A protein surface that mixes exposed hydrocarbon with charge poses a double problem: a partner must cover the greasy side chains without stranding polar groups away from water. The universal stress protein from Methylocystis presents such a surface, with aromatic, aliphatic and charged residues side by side on helices and loops. The binder here is a nanobody, numbered sequentially along its chain. Nothing was measured at the bench; every structure and outcome below is a computed prediction.

Target: MLGKILLPVDLTQPEMTKLAIDQAKELASAFNCDFRLVNVQSLIPISFFDYVPQDFDSRIRQGLEEEIAAIAQEIGCGPDRISTKVLFGPVYHKLLEEAETWGADLILLCSHKPGMDRFLIGSTADAIVQHAKCSVWVVRAAR

Starting nanobody: DVQLVESGGGLVQPGGSLRLSCAASESISSFKQMAWYRQGPGEQRELVAVIFDDGDAYYADSVKGRFTISRDNAKNMVYLLMSNLRPEDTAVYYCNRYNRGPWGQGTQVTVSS

Predicted structure:
Amino acid sequence: MLGKILLPVDLTQPEMTKLAIDQAKELASAFNCDFRLVNVQSLIPISFFDYVPQDFDSRIRQGLEEEIAAIAQEIGCGPDRISTKVLFGPVYHKLLEEAETWGADLILLCSHKPGMDRFLIGSTADAIVQHAKCSVWVVRAAR
Amino acid sequence: DVQLVESGGGLVQPGGSLRLSCAASESISSFKQMAWYRQGPGEQRELVAVIFDDGDAYYADSVKGRFTISRDNAKNMVYLLMSNLRPEDTAVYYCNRYNRGPWGQGTQVTVSS
Repeated sequence: MLGKILLPVDLTQPEMTKLAIDQAKELASAFNCDFRLVNVQSLIPISFFDYVPQDFDSRIRQGLEEEIAAIAQEIGCGPDRISTKVLFGPVYHKLLEEAETWGADLILLCSHKPGMDRFLIGSTADAIVQHAKCSVWVVRAAR
Repeated sequence: DVQLVESGGGLVQPGGSLRLSCAASESISSFKQMAWYRQGPGEQRELVAVIFDDGDAYYADSVKGRFTISRDNAKNMVYLLMSNLRPEDTAVYYCNRYNRGPWGQGTQVTVSS
């Protein structure tokens, strides 16, 4: 049953972000489902700060939250059907944790181009497919 | 998407100074954060400095006191003033909206020992 869809968004990949938006639009028009858009950022490396300033993480988070909220608006399915979250940590661990905590029925992953990489999935996507307790759908860029 | 073009790199002796520039194709006044990153030979890209929309700046401990990030919203420019350069500062330097694509070509800084 397609009730809650976790949608990871990589802000460094505009082409994949567009694919995710387009797919979410199609699902929202076809099904009565809810989305949670999630961006996972790496922890700030110790080499950047010996001691992390108190407000740095929150300021970075605020800017990223505004950006992912704009992406959520672009999907265009009312505010009751979509939520956003920025997480910090190891990507696949945080995605799997959020899927469980939020109760996702599906994790929708956008992957690199088909054909040339048909045998290979990125290491994060591979880990999610192997360890997720819910269904995982890998969407590839159309030809 | 906003295009960011880095410039100002070059060859410099240890102890020297360079000013890097990042020209944006659109207004940067609404950007909450801008950042400089660097990537040395065979290394991963690492964060060097971040500047927020109110002018507050944060630096990697390895460059604190030697580097200054600034932004000029009127000119759509972000700068990195580098002083007291060391051989370990040798890298390609990139400007970005804090880990948001796409990345530019970068500008090479080489500090000869």

Initially, the nanobody's CDR2 covers target F56 and I60 and pairs its aspartates with R59, CDR1 reaches E66, and CDR3 runs past L11, T12, Q41 and E67. Each step changes the nanobody and is compared with the parent, the best design so far.

With Y98->S, the modelled interface deteriorates sharply. The parent's CDR3 tyrosine rests against target I60, whereas the serine variant cannot be placed reliably. Serine is probably too small and polar to cover that hydrocarbon.

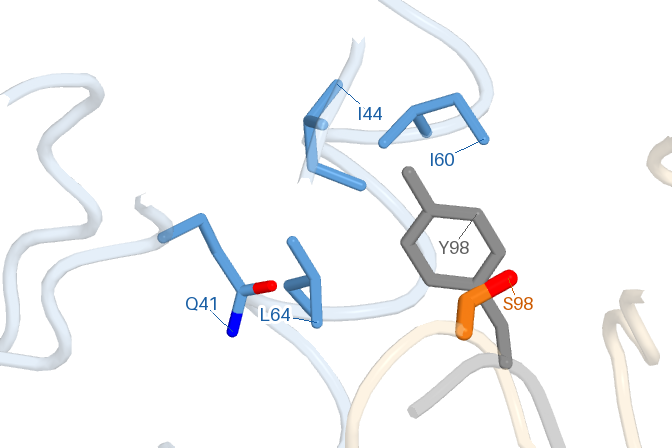
Y98->S near target Q41, I44, I60 and L64, with the old side chain gray, the new one orange and target residues blue. Throughout, dashed lines are the polar contacts of just the one model drawn; the text goes by what most predictions agree on, which may be fewer bonds.

Y58->D + G101->K also makes the modelled interface deteriorate severely. In CDR2, Y58 lies against target F49, P53 and F56 and hydrogen-bonds to D55; in CDR3, G101 bonds backbone to backbone with target L11. No dependable arrangement remains, and either change could be responsible.

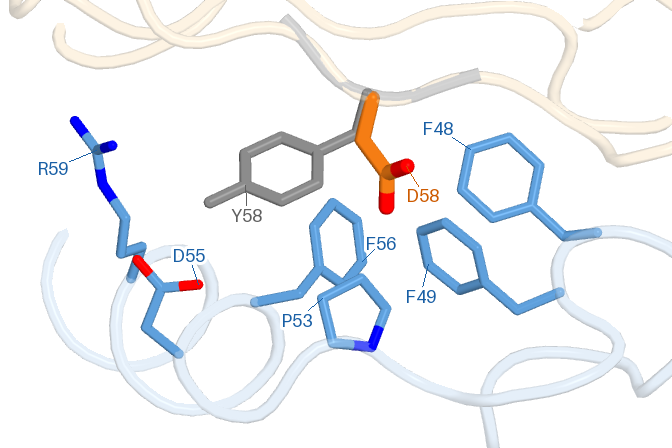
Y58->D laid onto the parent's pose, with target F49, P53, D55 and F56.

After R100->L, the modelled interface improves. This CDR3 position gives up a salt bridge to target E67 but still touches that residue and adds L11 and L64. Covering these leucines appears to be worth more than the ion pair. The variant becomes the parent.

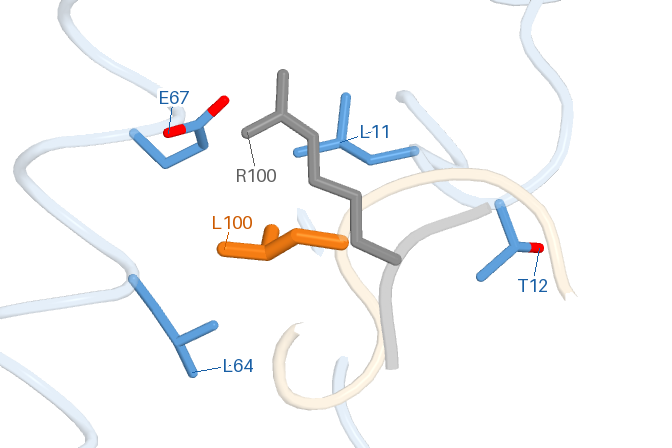
R100->L beside target L11, T12, L64 and E67.

F52->L + Y98->F leaves the modelled interface about level. In CDR2, L52 retains target R59 but loses F56 and I60, while F98 adds Q41 and I44 to the tyrosine's I60 and L64. The framework gains contact with target L43, and Y58 loses its bond to D55. Gains and losses may cancel, and the parent stays.

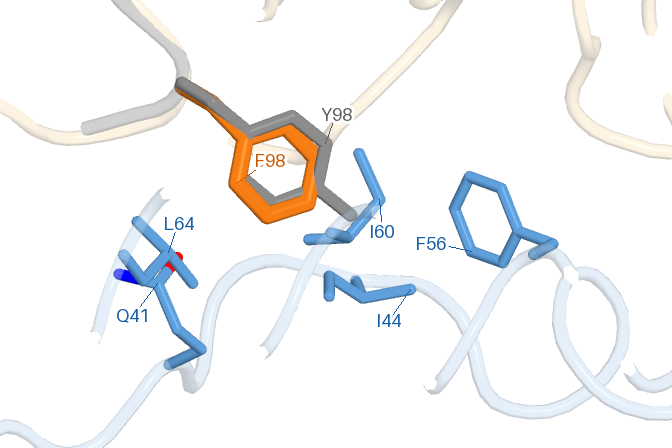
Y98->F among target Q41, I44, I60 and L64.

The step Y58->E + Y98->F improves the modelled interface. E58 trades target F49 and the bond to D55 for V52 and P53, keeping F56. F98 holds I60 and L64 and adds Q41, including a backbone hydrogen bond. Framework Y37 and R45 meet target L43, and nanobody D61 no longer sits near the like-charged target D50. This looks like a broad resettling, with neither change separately credited, and both are carried forward.

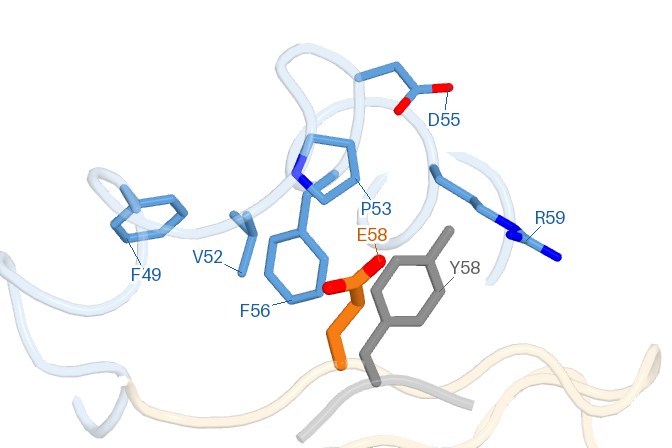
Y58->E near target V52, P53, D55 and F56.

On Y59->F + N99->L, the modelled interface deteriorates greatly. Position 59 in CDR2 only grazes the target with either ring. In CDR3, L99 keeps target T12 and adds Q41 and L43, but loses the asparagine's backbone bond to L11; nanobody K64 also loses its bond to the backbone of target Y51. The added nonpolar contact seems not to repay these losses.

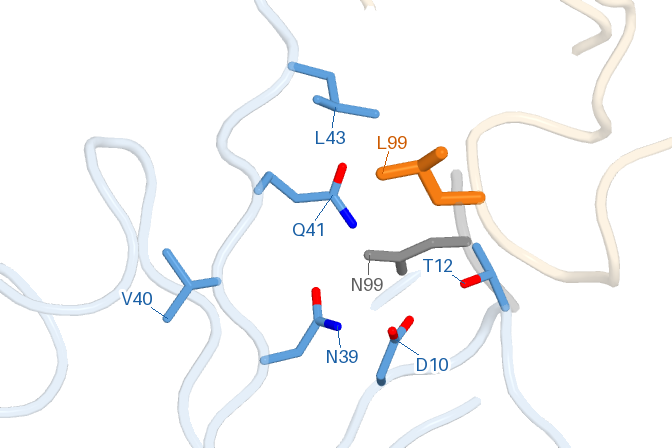
N99->L near target T12, Q41 and L43.

N99->F + L100->R brings a steep deterioration of the modelled interface, with no trustworthy placement. It puts a bulky ring where N99 adjoins target L11 and T12, and undoes the favorable leucine against L11 and L64. Both changes may contribute.

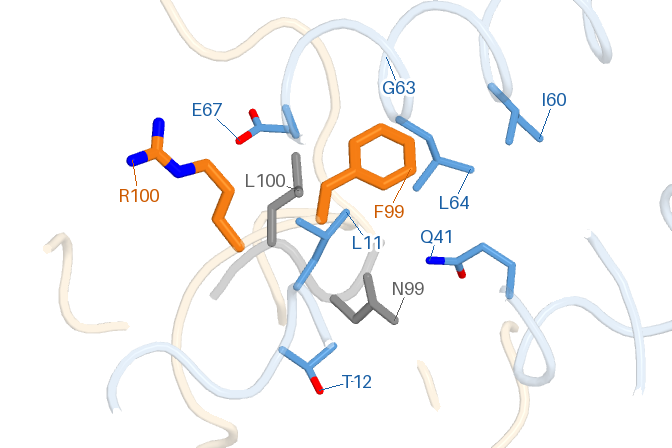
N99->F + L100->R with target L11, T12, L64 and E67.

With K32->R + D54->F, the modelled interface again deteriorates heavily. The parent has salt bridges from CDR1's K32 to target E66 and from CDR2's D54 to target R59. Arginine preserves the charge and phenylalanine does not, making the latter the likelier cause, although the variant's geometry is too uncertain to tell.

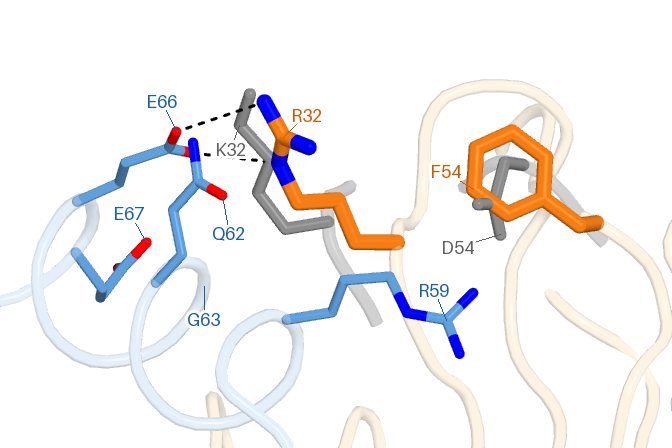
K32->R + D54->F near target R59, G63 and E66.

Under V50->P + F52->Y, the modelled interface improves. In CDR2, position 50 shifts from target F56 to F48, while Y52 keeps R59 and I60 but leaves F56. Nanobody Q33 gains target G63 and N99 bonds to the backbone of target V40, though L100 loses L11. Proline's rigid ring may help seat the binder. Both changes enter the parent.

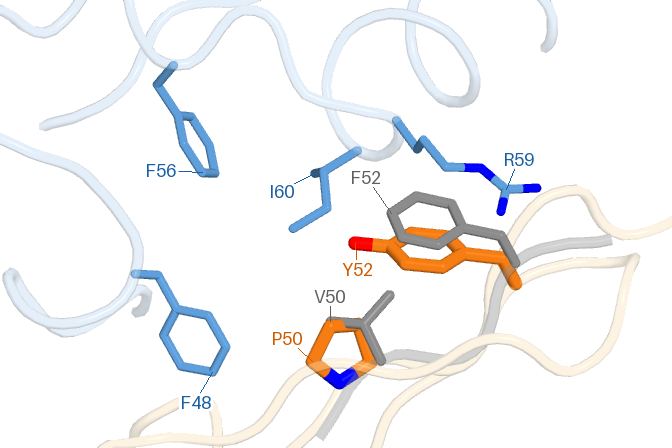
V50->P + F52->Y beside target F48, F56, R59 and I60.

Q33->M + P50->V causes a large deterioration in the modelled interface. In CDR1, M33 still touches target I60 and G63 but lacks glutamine's hydrogen bond to the I60 backbone. V50 touches target F48 as proline did, and nanobody K32 loses G63 and E67. These shifts do not clearly explain so large a decline.

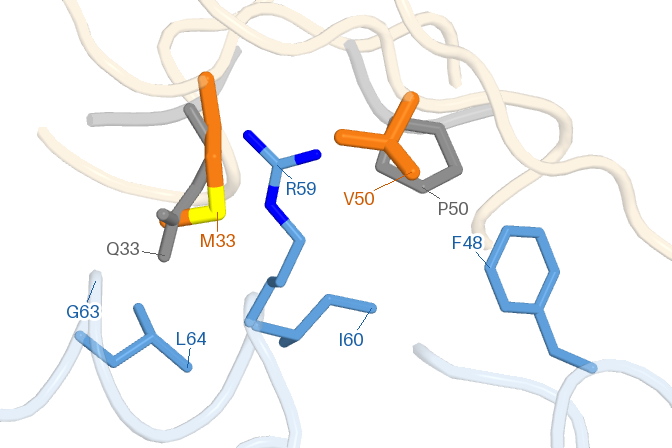
Q33->M + P50->V with target F48, I60 and G63.

The modelled interface deteriorates badly with F31->H + N99->Y, and no reliable complex emerges. F31 in CDR1 merely brushes target E67, whereas N99 now hydrogen-bonds to N39, Q41 and the backbones of L11 and V40. A tyrosine probably cannot fit this polar niche.

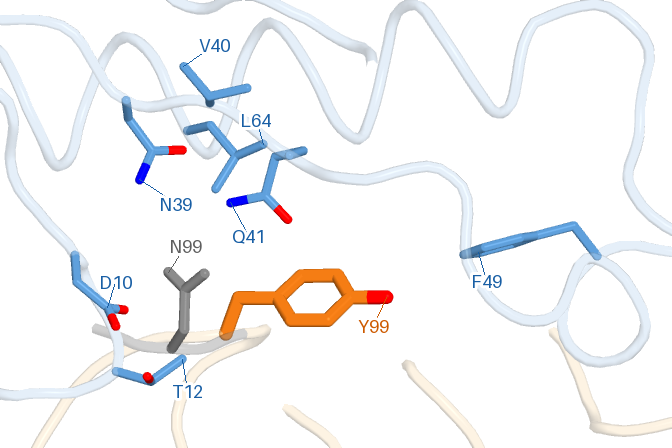
N99->Y near target T12, N39, V40 and Q41.

F98->Y + N99->S deteriorates the modelled interface markedly. The nanobody adopts a different pose: Y98 leaves target Q41, I60 and L64 for A69, A72, P79 and the I82 backbone, and S99 lies by E65 and E66. Earlier parents accommodate Y98, so losing the asparagine's hydrogen bonds is the stronger suspect.

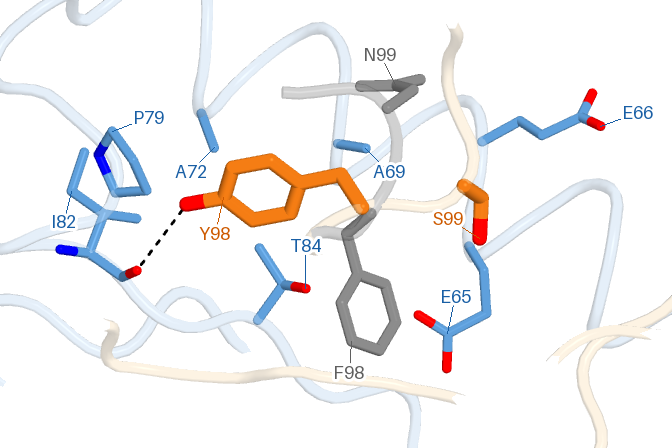
F98->Y + N99->S with the parent laid onto the new pose, near target E65, E66, A69, A72, P79 and I82.

With Q33->M + Y52->L, the modelled interface improves. M33 gives up the backbone bond to target I60 but extends to L64. L52 adds target F56 to R59 and I60; nanobody P50 and D56 also reach F56, and F98 reaches I44. Fuller cover of the nonpolar patch plausibly outweighs K32's loss of G63 and E67. Both changes appeared in earlier steps without a gain, so their value seems to depend on their neighbors, perhaps P50. This variant is the new parent.

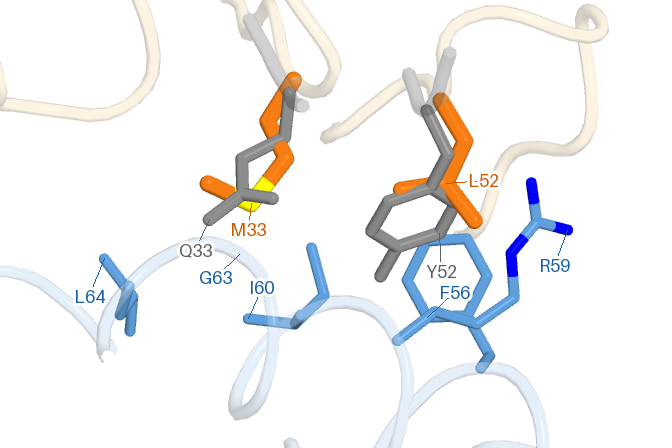
Q33->M + Y52->L against target F56, R59, I60, G63 and L64.

After M33->Y + D54->Y, the modelled interface deteriorates drastically, leaving the binder's position unresolved. A rigid ring may crowd target I60, G63 and L64 where methionine can bend, and the other tyrosine removes a charge partner for target R59.

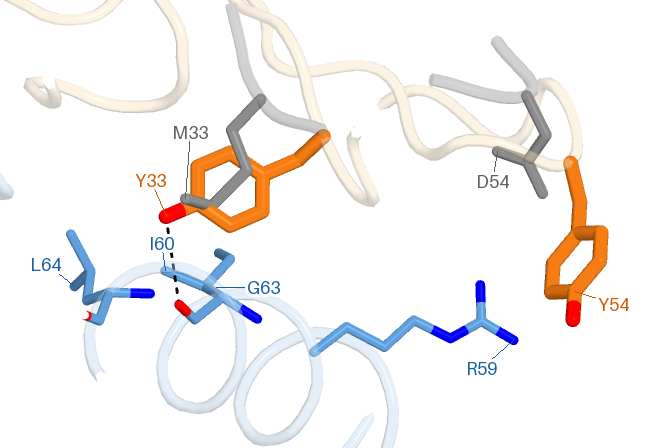
M33->Y + D54->Y near target R59, I60, G63 and L64.

D54->E + F98->L produces a major deterioration of the modelled interface. E54 keeps the charge but loses the salt bridge, only skimming target R59. L98 meets the same I44, I60 and L64 as phenylalanine, with a smaller surface. Side-chain length and shape may therefore matter even when the chemistry is conserved.

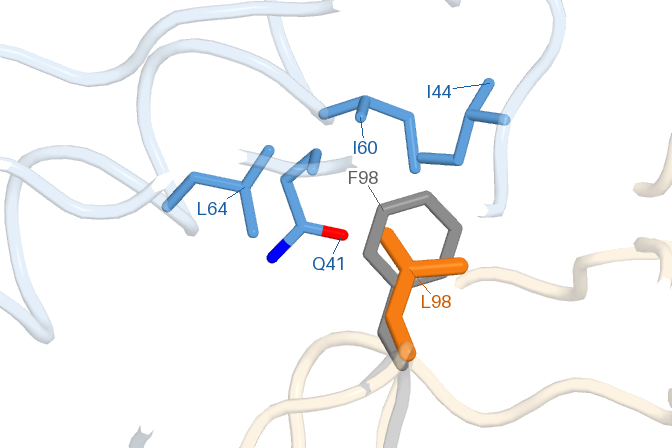
F98->L among target Q41, I44, I60 and L64.

For D53->L + A57->L, the modelled interface deteriorates profoundly and yields no credible pose. Within CDR2, the first change removes another salt bridge to target R59, and the second enlarges a residue that scarcely reaches F56. Lost charge pairing or crowding could account for it.

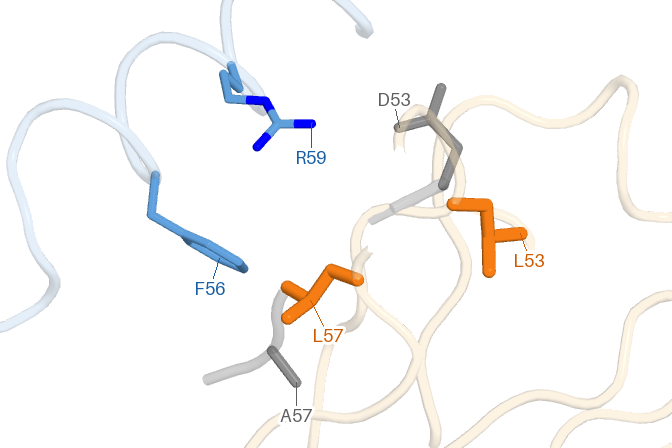
D53->L + A57->L laid onto the parent's pose, beside target F56 and R59.

P50->R + L52->A likewise deteriorates the modelled interface sharply, and placement becomes uncertain. A long cation replaces the proline against target F48 and F56, while alanine shrinks the cover over F56, R59 and I60. Both plausibly spoil the nonpolar fit.

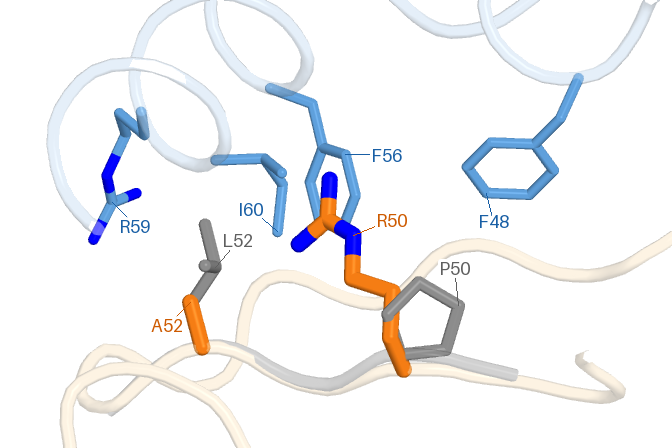
P50->R + L52->A laid onto the parent's pose, with target F48, F56, R59 and I60.

With D56->N + G101->A, the modelled interface deteriorates, though less severely. N56 in CDR2 stays against target F56 and removes a like-charge approach to D55, while position 101 remains at the fringe of L11 and T12. The contacts do not explain the decline.

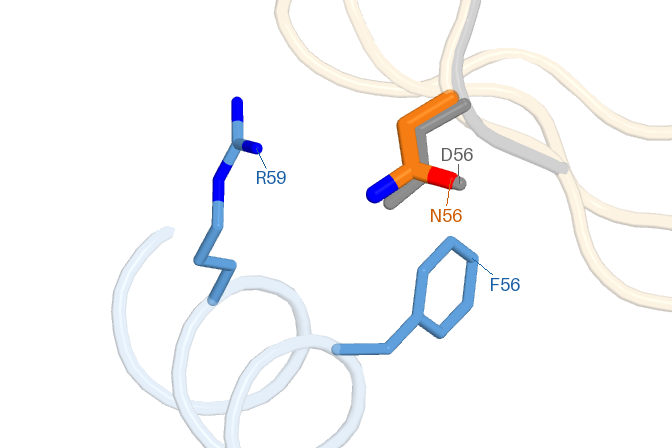
D56->N near target F56 and R59.

The best design is the parent formed by Q33->M + Y52->L. Relative to the start it carries Q33->M + V50->P + F52->L + Y58->E + Y98->F + R100->L, and its modelled interface is greatly improved and confidently predicted.

Final nanobody: DVQLVESGGGLVQPGGSLRLSCAASESISSFKMMAWYRQGPGEQRELVAPILDDGDAEYADSVKGRFTISRDNAKNMVYLLMSNLRPEDTAVYYCNRFNLGPWGQGTQVTVSS

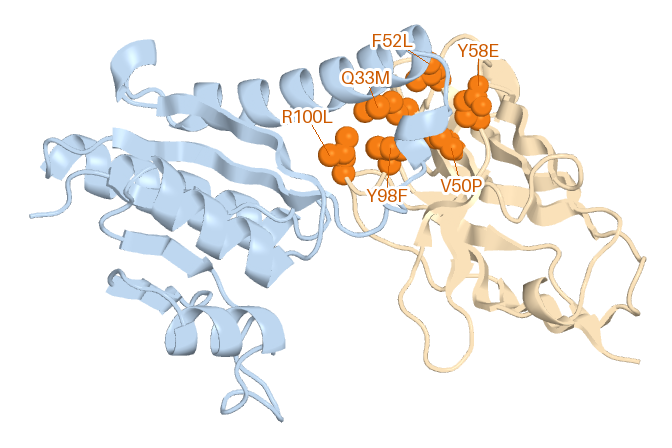
The final complex, with the target pale blue, the nanobody pale orange and side chains that differ from the start as orange spheres.

The predictions favor a fitted nonpolar center with polar anchors around it. On the nanobody, they favor compact P50 and L52 over target F48, F56 and I60, flexible M33 along I60, G63 and L64, aromatic F98 against I44, I60 and L64, and aliphatic L100 by L11 and L64. Framework Y37, R45, L47 and W103 surround target L43, and E58 lies along V52, P53 and F56. Around this center, they favor short acidic D53 and D54 at target R59, basic K32 and R97 at E66 and E67, and the small amide of N99.

They disfavor serine at 98 and a return to arginine at 100. Every variant replacing N99, D53 or D54 also fares much worse, as do those with tyrosine at 33 or with arginine at 50 and alanine at 52. Because most changes come in pairs, these preferences are firmer for the combinations than for any single residue.